The target is the transcriptional regulator BetI from Clavibacter, or possibly one domain of it.

Target sequence: MTRAALATRGPYRKGLERRELLIRTAIEVFAEQGYRSSSLREIAARAQITPAGLLHHFAGKEELLLAVLERREERLAAAVEVHRPRSVAEHAAVVIADGEQSACLTRVIAVVSSEASASGHPLHDLFRERRSRELERITAGVVVDQARGLIDRELDPGSAAAVVLSAMDGLHVQRCYGVGAGRARPSRTCAATTSSRRPRRGPPPSERRDPARAARPRRRGPRGAARRGRPPCRPTRRRRPPPPGSSR

Starting minibinder sequence: HLSLAEQKAIALEENAAEQQEALQAVDDMGGKASDEEKKEMKQQISLKFLLPAVMINIHYFPLKLEEEAQ

The predicted pose of the binder on its target:
């Protein structure tokens, strides 16, 4: 009887289901407790599998964590295939959006990576190497974007990659607390509720009058007449009336 | 009435325009700054405007959940 034939007959299928359950259970435990405080015994118990049964699938806690990390990499690769990002910035958006749909797995990365930053942590070198590879991949993507005119060719690509990775790391941590910048939603019904006839045909809100008037001083001093009129027009603050061509 | 894609494009265009104005202001200094000083200023400007561009892309990224809302 071949392994393939045994895999289609209950026992091998049940073994594969147990391996998957252990990985899902580990994701929850690592996300809640971090790596150092979690134990294989607790993971096995939560999965309703004996410690010996767990060790049949994973030689230790590190091998189980590596399987969790591989699951995340597989998930990100699938998201990249679906969305086909065309830039470093779009790639970052794919990663962040996937993290919102896999919150527990994203929490494992945030919690364990932060824990592992301590130099004496058993996973320190593992996460240092993963961090270096991430930075190298982002740097290469920045160089491609520079060649396409999407990022300033004069910008140091290593510095740009550090900014991108920092933004992603920060957003992952913020999302663990349920805060941070959200993604925009399509305006479906909200535009219909602005007013009965909606006069909204103007430019984007960023082009409305600047709020420079908000900095005008409050007058709480002695009473006085403040009803003096102003000249009706003034030039834009961007223009001054120099003679044309005087410096040429 | 603007779609998310249109809002993204406008935000990226505004960010790029502000970056270009700042870079041009460095070039407009002429001899008031050395070539090395101008290079350093341009590096800081380009880095400063990179983060908003990344955040705009994240902010306006369409989710497949919006297609499944029906």
């Amino acid at each position: 009887m071949t392994r393939a034939a045994l895999a289609t007959r209950g026992p091998y299928r049940k073994g594969l289901e147990r391996r998957e359950l252990l990985i899902r259970t580990a994701i929850e435990v690592f996300a809640e407790q971090g790596y150092r405080s979690s134990s294989l015994r607790e993971i096995a118990a939560r999965a309703q599998i004996t410690p010996a049964g767990l060790l049949h699938h994973f030689a230790g806690k590190e091998e189980l964590l590596l399987a969790v990390l591989e699951r995340r990499e597989e998930r990100l690769a699938a998201a990249v295939e679906v969305h086909r990002p065309r830039s470093v910035a779009e790639h970052a958006a794919v990663v962040i959006a996937d993290g919102e749909q896999s919150a527990c797995l994203t929490r494992v990365i945030a919690v364990v990576s932060s824990e592992a930053s301590a130099s004496g942590h058993p996973l320190h070198d593992l996460f240092r190497e993963r961090r270096s590879r991430e930075l190298e991949r982002i740097t290469a993507g920045v160089v491609v974007d520079q060649a396409r005119g999407l990022i300033d060719r004069e910008l140091d690509p290593g510095s740009a990659a550090a900014v991108v990775l920092s933004a992603m790391d920060g957003l992952h941590v913020q999302r663990c607390y349920g805060v941070g910048a959200g993604r925009a939603r399509p305006s479906r019904t909200c535009a219909a509720t602005t007013s009965s006839r909606r006069p909204r045909r103007g430019p984007p809100p960023s082009e409305r009058r600047d709020p420079a008037r908000a900095a005008r001083p409050r007058r709480r001093g002695p009473r006085g007449a403040a009803r003096r009129g102003r000249p009706p027009c003034r030039p834009t603050r961007r223009r001054r009336p120099p003679p044309p061509g005087s410096s040429r | 009435h603007l779609s998310l894609a249109e809002q993204k494009a406008i935000a990226l265009e505004e960010n790029a325009a502000e970056q270009q104005e700042a870079l041009q202001a460095v070039d407009d200094m002429g001899g008031k700054a050395s070539d090395e000083e101008k290079k350093e200023m341009k590096q800081q400007i380009s880095l400063k405007f990179l983060l908003p561009a990344v955040m705009i892309n994240i902010h306006y990224f369409p989710l497949k959940l919006e297609e499944e809302a029906q």

All structures and binding effects described here are computed, so however plausible they look, none has been measured.

## L63D and A69E

What happens when L63D and A69E add negative charge to the binder's second helix?

Prediction: The modelled interaction stays about the same. Binder Leu63 rests against target Arg183, and Asp63 turns that contact into a salt bridge, while Glu69 only grazes target Arg86. The new charge pair may just repay the lost packing. The starting design remains the current lead.

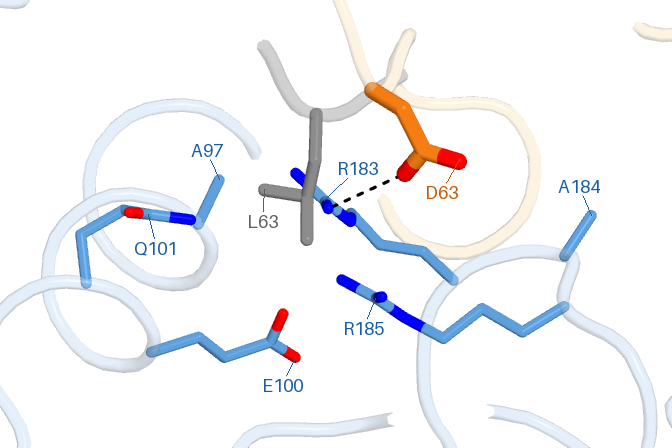
L63D is shown near target Glu100, Arg183 and Arg185, with the old side chain gray, the new one orange and target residues blue. Only one of the repeated predictions is pictured each time, with dashes for its possible hydrogen bonds; the discussion ignores those that don't recur across predictions.

## I58W

How does the binder fare with I58W, a much larger side chain in the second helix?

Prediction: The modelled interaction gets weaker. Binder Ile58 sits against target Ala93 and Ile96. Trp58 keeps both, reaches others including Ala97, Leu171 and Arg183, and hydrogen-bonds to Glu100. However, the binder shifts, losing the salt bridge from its Lys8 to target Glu90 and the hydrogen bond from its Gln43 to the target's Asp156 backbone. The bulky ring seems to gain local contacts at the expense of distant ones.

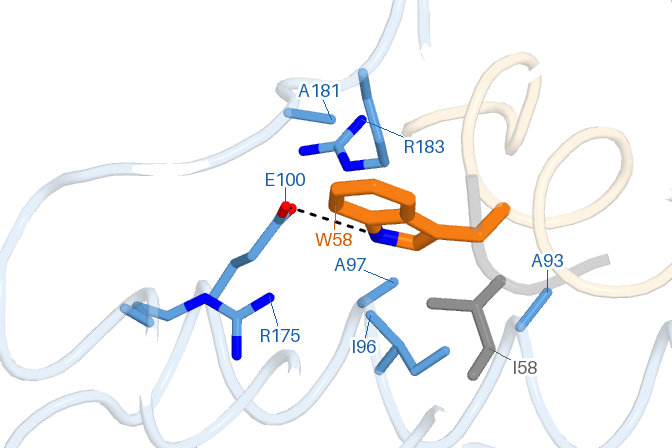
I58W is shown among target Ala93, Ile96, Ala97 and Glu100.

## L51Y and H59L

What do L51Y and H59L do together in the second helix?

Prediction: They weaken the modelled interaction. Binder Tyr51 keeps the leucine's contact with target Val163 and adds Ala167. Leu59 touches target Ala181, giving up the histidine's contact with Ala184 and its hydrogen bond to the Gly182 backbone. That lost bond could matter, as could a polar tyrosine on a nonpolar patch, but neither change is tested alone.

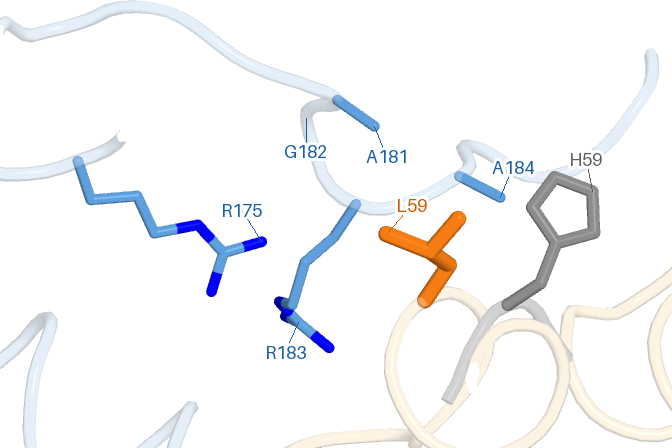
H59L is shown beside target Ala181, Gly182 and Ala184.

## I10V

Does I10V, which trims a side chain in the first helix, make a difference?

Prediction: The modelled interaction is essentially unchanged. Neither isoleucine nor valine at binder position 10 holds a steady contact with the target, so the missing carbon probably costs the interface nothing.

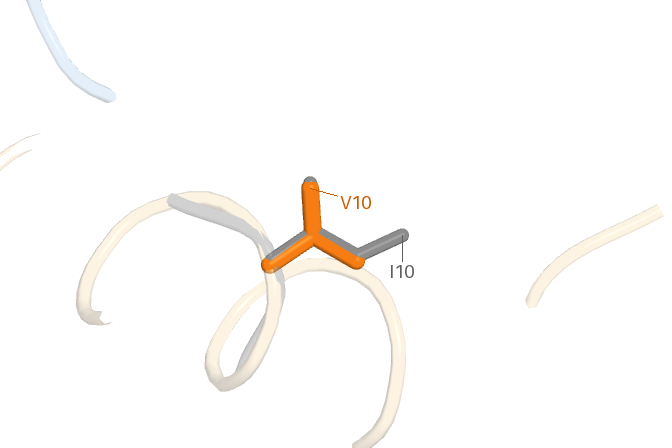
I10V is shown with the old binder laid onto the new pose and no target residue close enough to draw.

## I45V

What does the same trim do in the second helix, as I45V?

Prediction: This mutant's modelled interaction is level with the current lead's. Binder position 45 has no lasting contact with the target before or after, although neighbouring Ser46 does. Adjacent residues in a helix point in different directions.

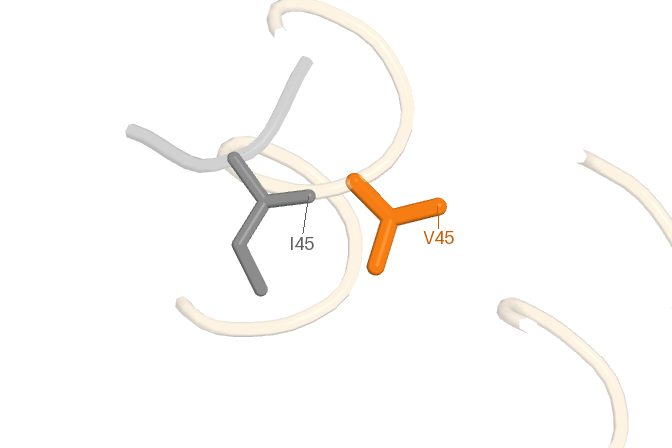
I45V is shown with no target residue near enough to draw.

## L4Y and I58W

What follows when L4Y, in the first helix, accompanies I58W?

Prediction: The result is a weaker modelled interaction. Binder position 4 does not engage the target as either residue. Trp58 again hydrogen-bonds to target Glu100, and the binder again loses its links from Lys8 to target Glu90 and from Gln43 to target Asp156. The resemblance to I58W alone points to the tryptophan as the likely cause.

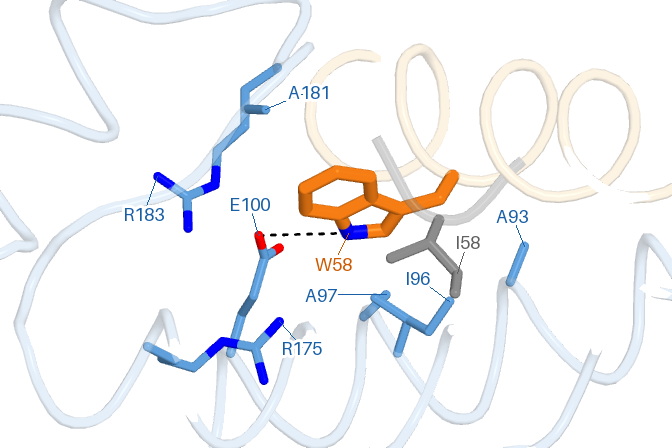
I58W in this mutant is shown with target Ala93, Ile96, Glu100 and Arg183.

## L47Y and L50V

How does the middle of the second helix respond to L47Y and L50V?

Prediction: The modelled interaction gets far weaker. In the current lead, Leu47 lies against target Leu155, Ser159 and Val163, and Leu50 against Ala160 and Val163. The mutant cannot be placed reliably on the target, so its contacts are unknown. Tyrosine may crowd this largely nonpolar surface while valine falls short of it, but their effects cannot be separated.

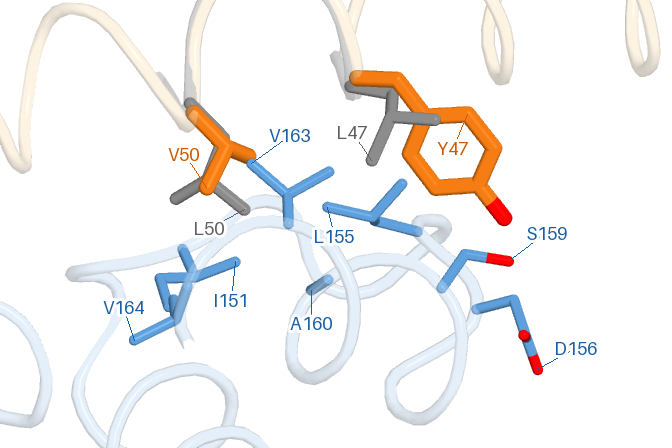
L47Y and L50V are shown with the mutant laid onto the earlier design's pose, near target Leu155, Ser159, Ala160 and Val163.

## N57V and F61H

What comes of N57V and F61H, a helical turn apart?

Prediction: The modelled interaction holds roughly steady. Binder Val57 keeps the asparagine's contact with target Ala89 and adds Glu90. His61 still meets target Ala93 and Val94, but loses the phenylalanine's contacts with His83 and Ala97. A gain at one position may offset a loss at the other, or both may matter little.

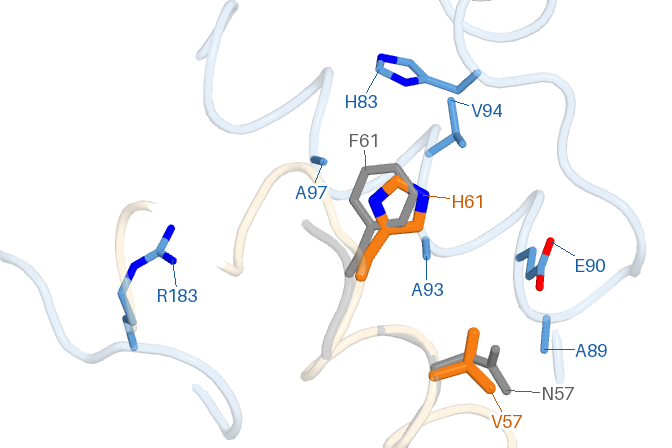
N57V and F61H are shown with target His83, Ala89, Glu90, Ala93 and Val94.

## L63Y

What does an aromatic ring do late in the second helix, with L63Y?

Prediction: There is no clear change in the modelled interaction. Binder Tyr63 leaves the leucine's partner, target Arg183, to lie against Ala97 and Ala184 and hydrogen-bond to Glu100. This looks like an even trade of contacts.

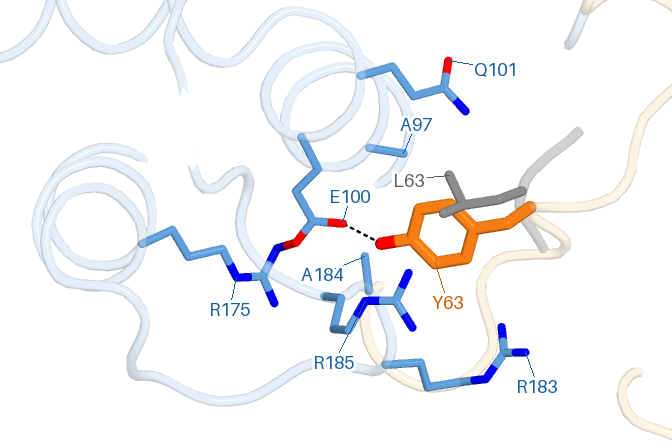
L63Y is shown near target Ala97, Glu100, Arg183 and Ala184.

## Q43K and L63M

How do Q43K and L63M, far apart on the second helix, affect the binder?

Prediction: The modelled interaction weakens. Binder Gln43 hydrogen-bonds to the backbone of target Glu154 and Asp156 and leans on Leu155, whereas Lys43 only brushes Glu154 and Leu155. Met63 exchanges target Arg183 for a faint contact with Glu100. Since position 63 tolerates other changes, the lost glutamine is the likelier cause, though it is not isolated. Its amide can both donate and accept hydrogen bonds, while lysine's side chain only donates.

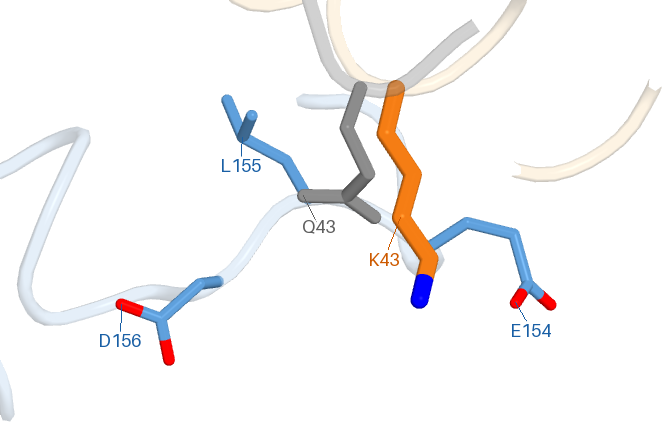
Q43K is shown beside target Glu154, Leu155 and Asp156.

## K32E and P62G

What is the effect of K32E, in the binder's loop, with P62G in its second helix?

Prediction: The modelled interaction gets far stronger, and this mutant becomes the current lead. Direct contacts do not explain it: position 32 has no steady partner either way, and Gly62 merely skims target Arg183, where Pro62 has no stable contact.

Proline lacks the backbone hydrogen that a helix uses for bonding, so removing it may let the helix end settle differently. Consistent with this, the pose shifts and binder Glu66 now forms a salt bridge with target Arg183. The loop's charge reversal could also contribute, and both changes are carried forward.

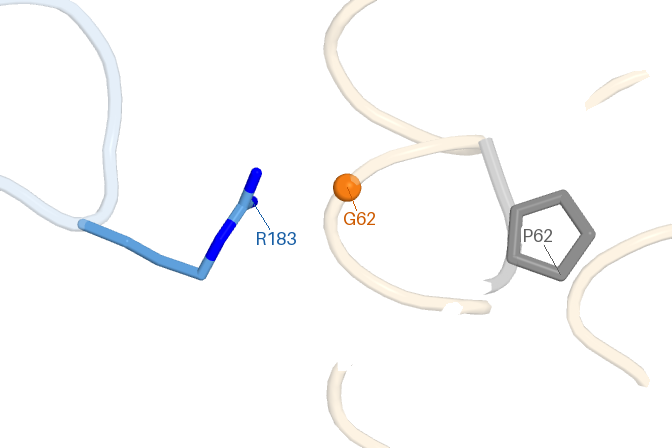
P62G is shown near target Arg183, with the old binder laid onto the new pose.

## E21Q

Does removing a charge from the first helix with E21Q matter?

Prediction: The modelled interaction is about as strong as the current lead's. Neither Glu21 nor Gln21 of the binder keeps hold of any target residue, so this charge appears dispensable.

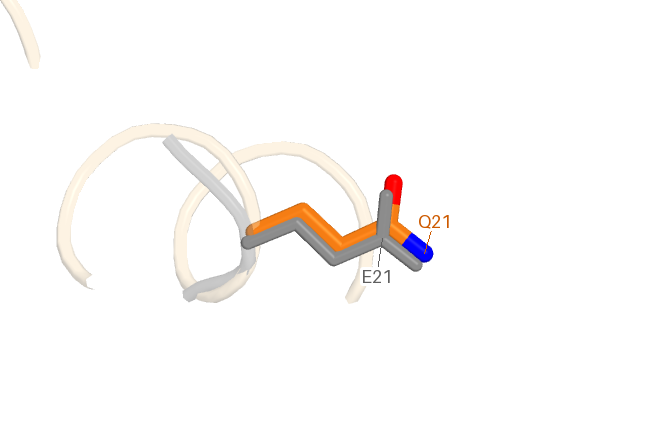
E21Q is shown with no target residue within drawing range.

## S46K

What happens when S46K puts a positive charge in the second helix?

Prediction: The modelled interaction comes out weaker. Binder Ser46 hydrogen-bonds to target Asp152 and nestles against it and Leu155. Lys46 keeps the packing and replaces the hydrogen bond with salt bridges to Asp152 and Glu154, but binder Leu50 loses touch with target Ile151. Salt bridges near water often yield little, and here they may not repay the loss of serine's close fit.

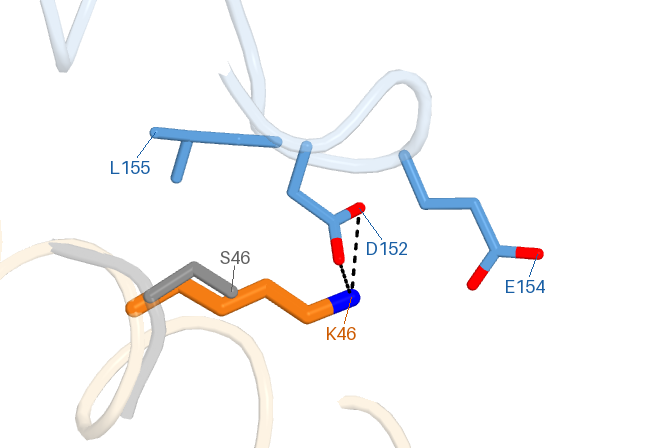
S46K is shown with target Asp152, Glu154 and Leu155.

## E66A

How does E66A, near the end of the second helix, play out?

Prediction: It makes the modelled interaction weaker. Binder Glu66 forms a salt bridge with target Arg183, while the short, neutral Ala66 finds no steady partner. Because this change is made alone, it supports the idea that this charge pair contributes.

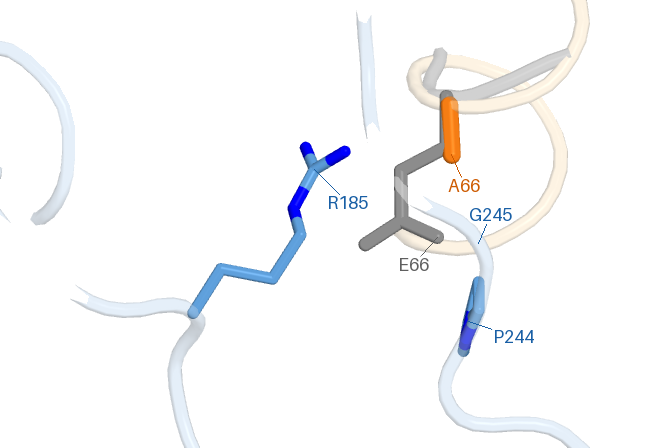
E66A is shown with target Arg185, Pro244 and Gly245, the old binder laid onto the new pose.

## I58A and F61Y

What results from combining I58A and F61Y on the same face of the second helix?

Prediction: A much weaker modelled interaction results. Binder Ala58 still touches target Ala93 and Ile96 but not Leu171, which Ile58 reaches in the current lead. Tyr61 retains the phenylalanine's contacts and adds a hydrogen bond to target His83, while binder Leu50 loses target Ile151. Reduced nonpolar bulk at 58 is a plausible cause, although the tyrosine may share the blame.

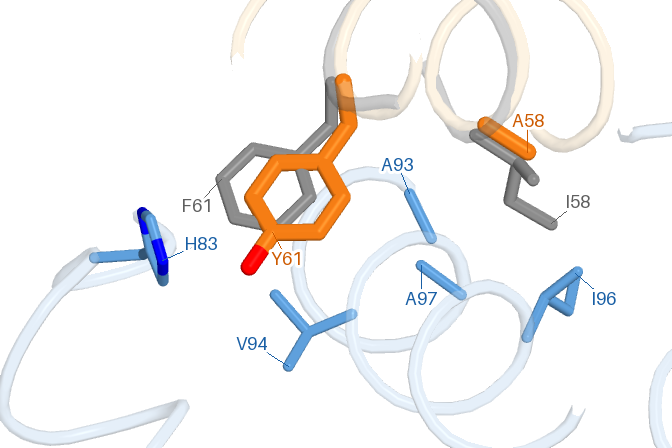
I58A and F61Y are shown near target His83, Ala93 and Ile96, with the old binder laid onto the new pose.

## E14K

What does reversing a charge in the first helix with E14K do?

Prediction: The modelled interaction hardly moves. Binder position 14 has no regular target partner with either charge. Elsewhere, binder Leu47 loses its contact with target Val163, apparently at little cost.

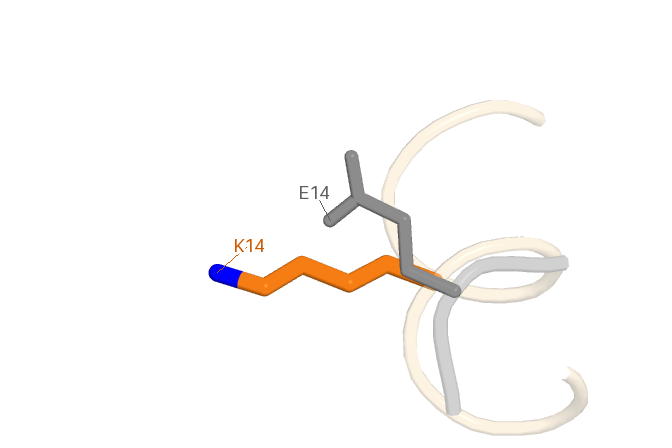
E14K is shown without target residues, none being close enough to draw.

## P52K

How does P52K, in the middle of the second helix, affect the design?

Prediction: The modelled interaction gets stronger, making this mutant the current lead. Neither Pro52 nor Lys52 makes steady contact with the target, so the effect looks indirect. As the pose shifts, binder Leu47 gains target Ala160, binder Asn57 gains Glu90, and binder Leu50 moves from Val163 to Val164. Replacing proline with helix-friendly lysine may give a more regular helix that seats these side chains better.

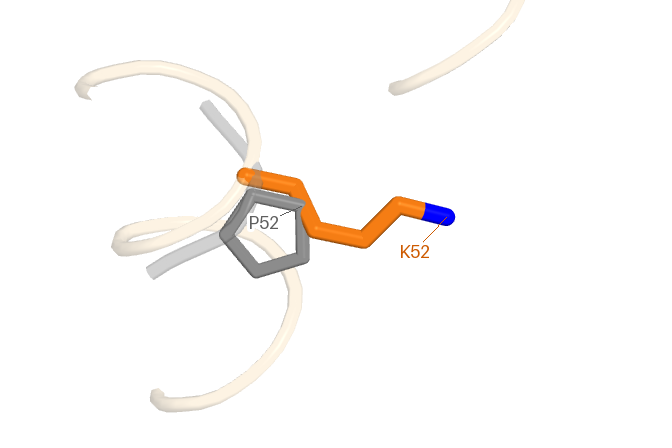
P52K is shown with no target residue near enough to include.

## The final design

The best design overall carries K32E, P52K and P62G. Its modelled interaction is far stronger than the starting design's, and its interface is predicted with confidence.

Final sequence: HLSLAEQKAIALEENAAEQQEALQAVDDMGGEASDEEKKEMKQQISLKFLLKAVMINIHYFGLKLEEEAQ

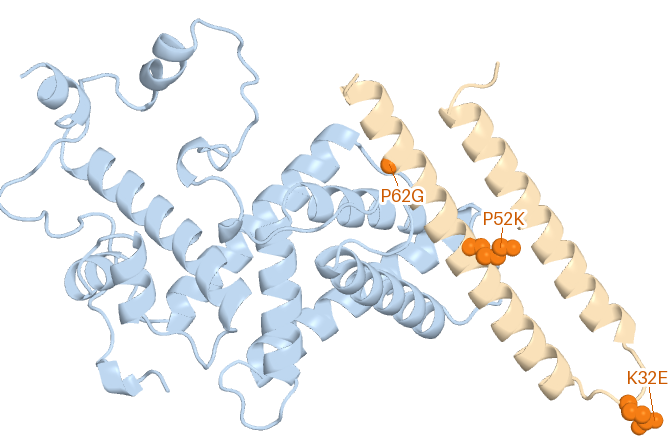
The whole final complex is shown with the target pale blue, the binder pale orange and the changes K32E, P52K and P62G as orange spheres.

## What does this target want from a binder?

The predictions favor a long helix with a nonpolar face. Binder Leu47 and Leu50 cover the target patch around Ile151, Leu155, Ala160, Val163 and Val164. Binder Val54 and Met55 meet target Ala89 and Leu171, respectively, while Ile58 and Phe61 lie over the surface around target Ala93. Position 58 appears to suit a medium-sized hydrophobic side chain, and position 61 a ring, with histidine tolerated alongside N57V.

Around this face, the predictions favor keeping specific polar contacts: binder Gln43 with the backbone of target Glu154 and Asp156, small Ser46 with target Asp152, and acidic Glu66 with target Arg183. Binder Lys8 also pairs with target Glu90, though no mutant changes it.

They disfavor tryptophan at 58 and lysine at 46, despite the added local contacts, and most sharply the pairs L47Y with L50V and I58A with F61Y. The pairs that remove Gln43 or His59 also weaken the modelled interaction, although His59 has no steady contact in the final design. Changes at 10, 14, 21 and 45 matter little. Both predicted gains come from mutants that remove a proline from the binding helix, which suggests keeping that helix free of prolines while preserving the side chains that already fit.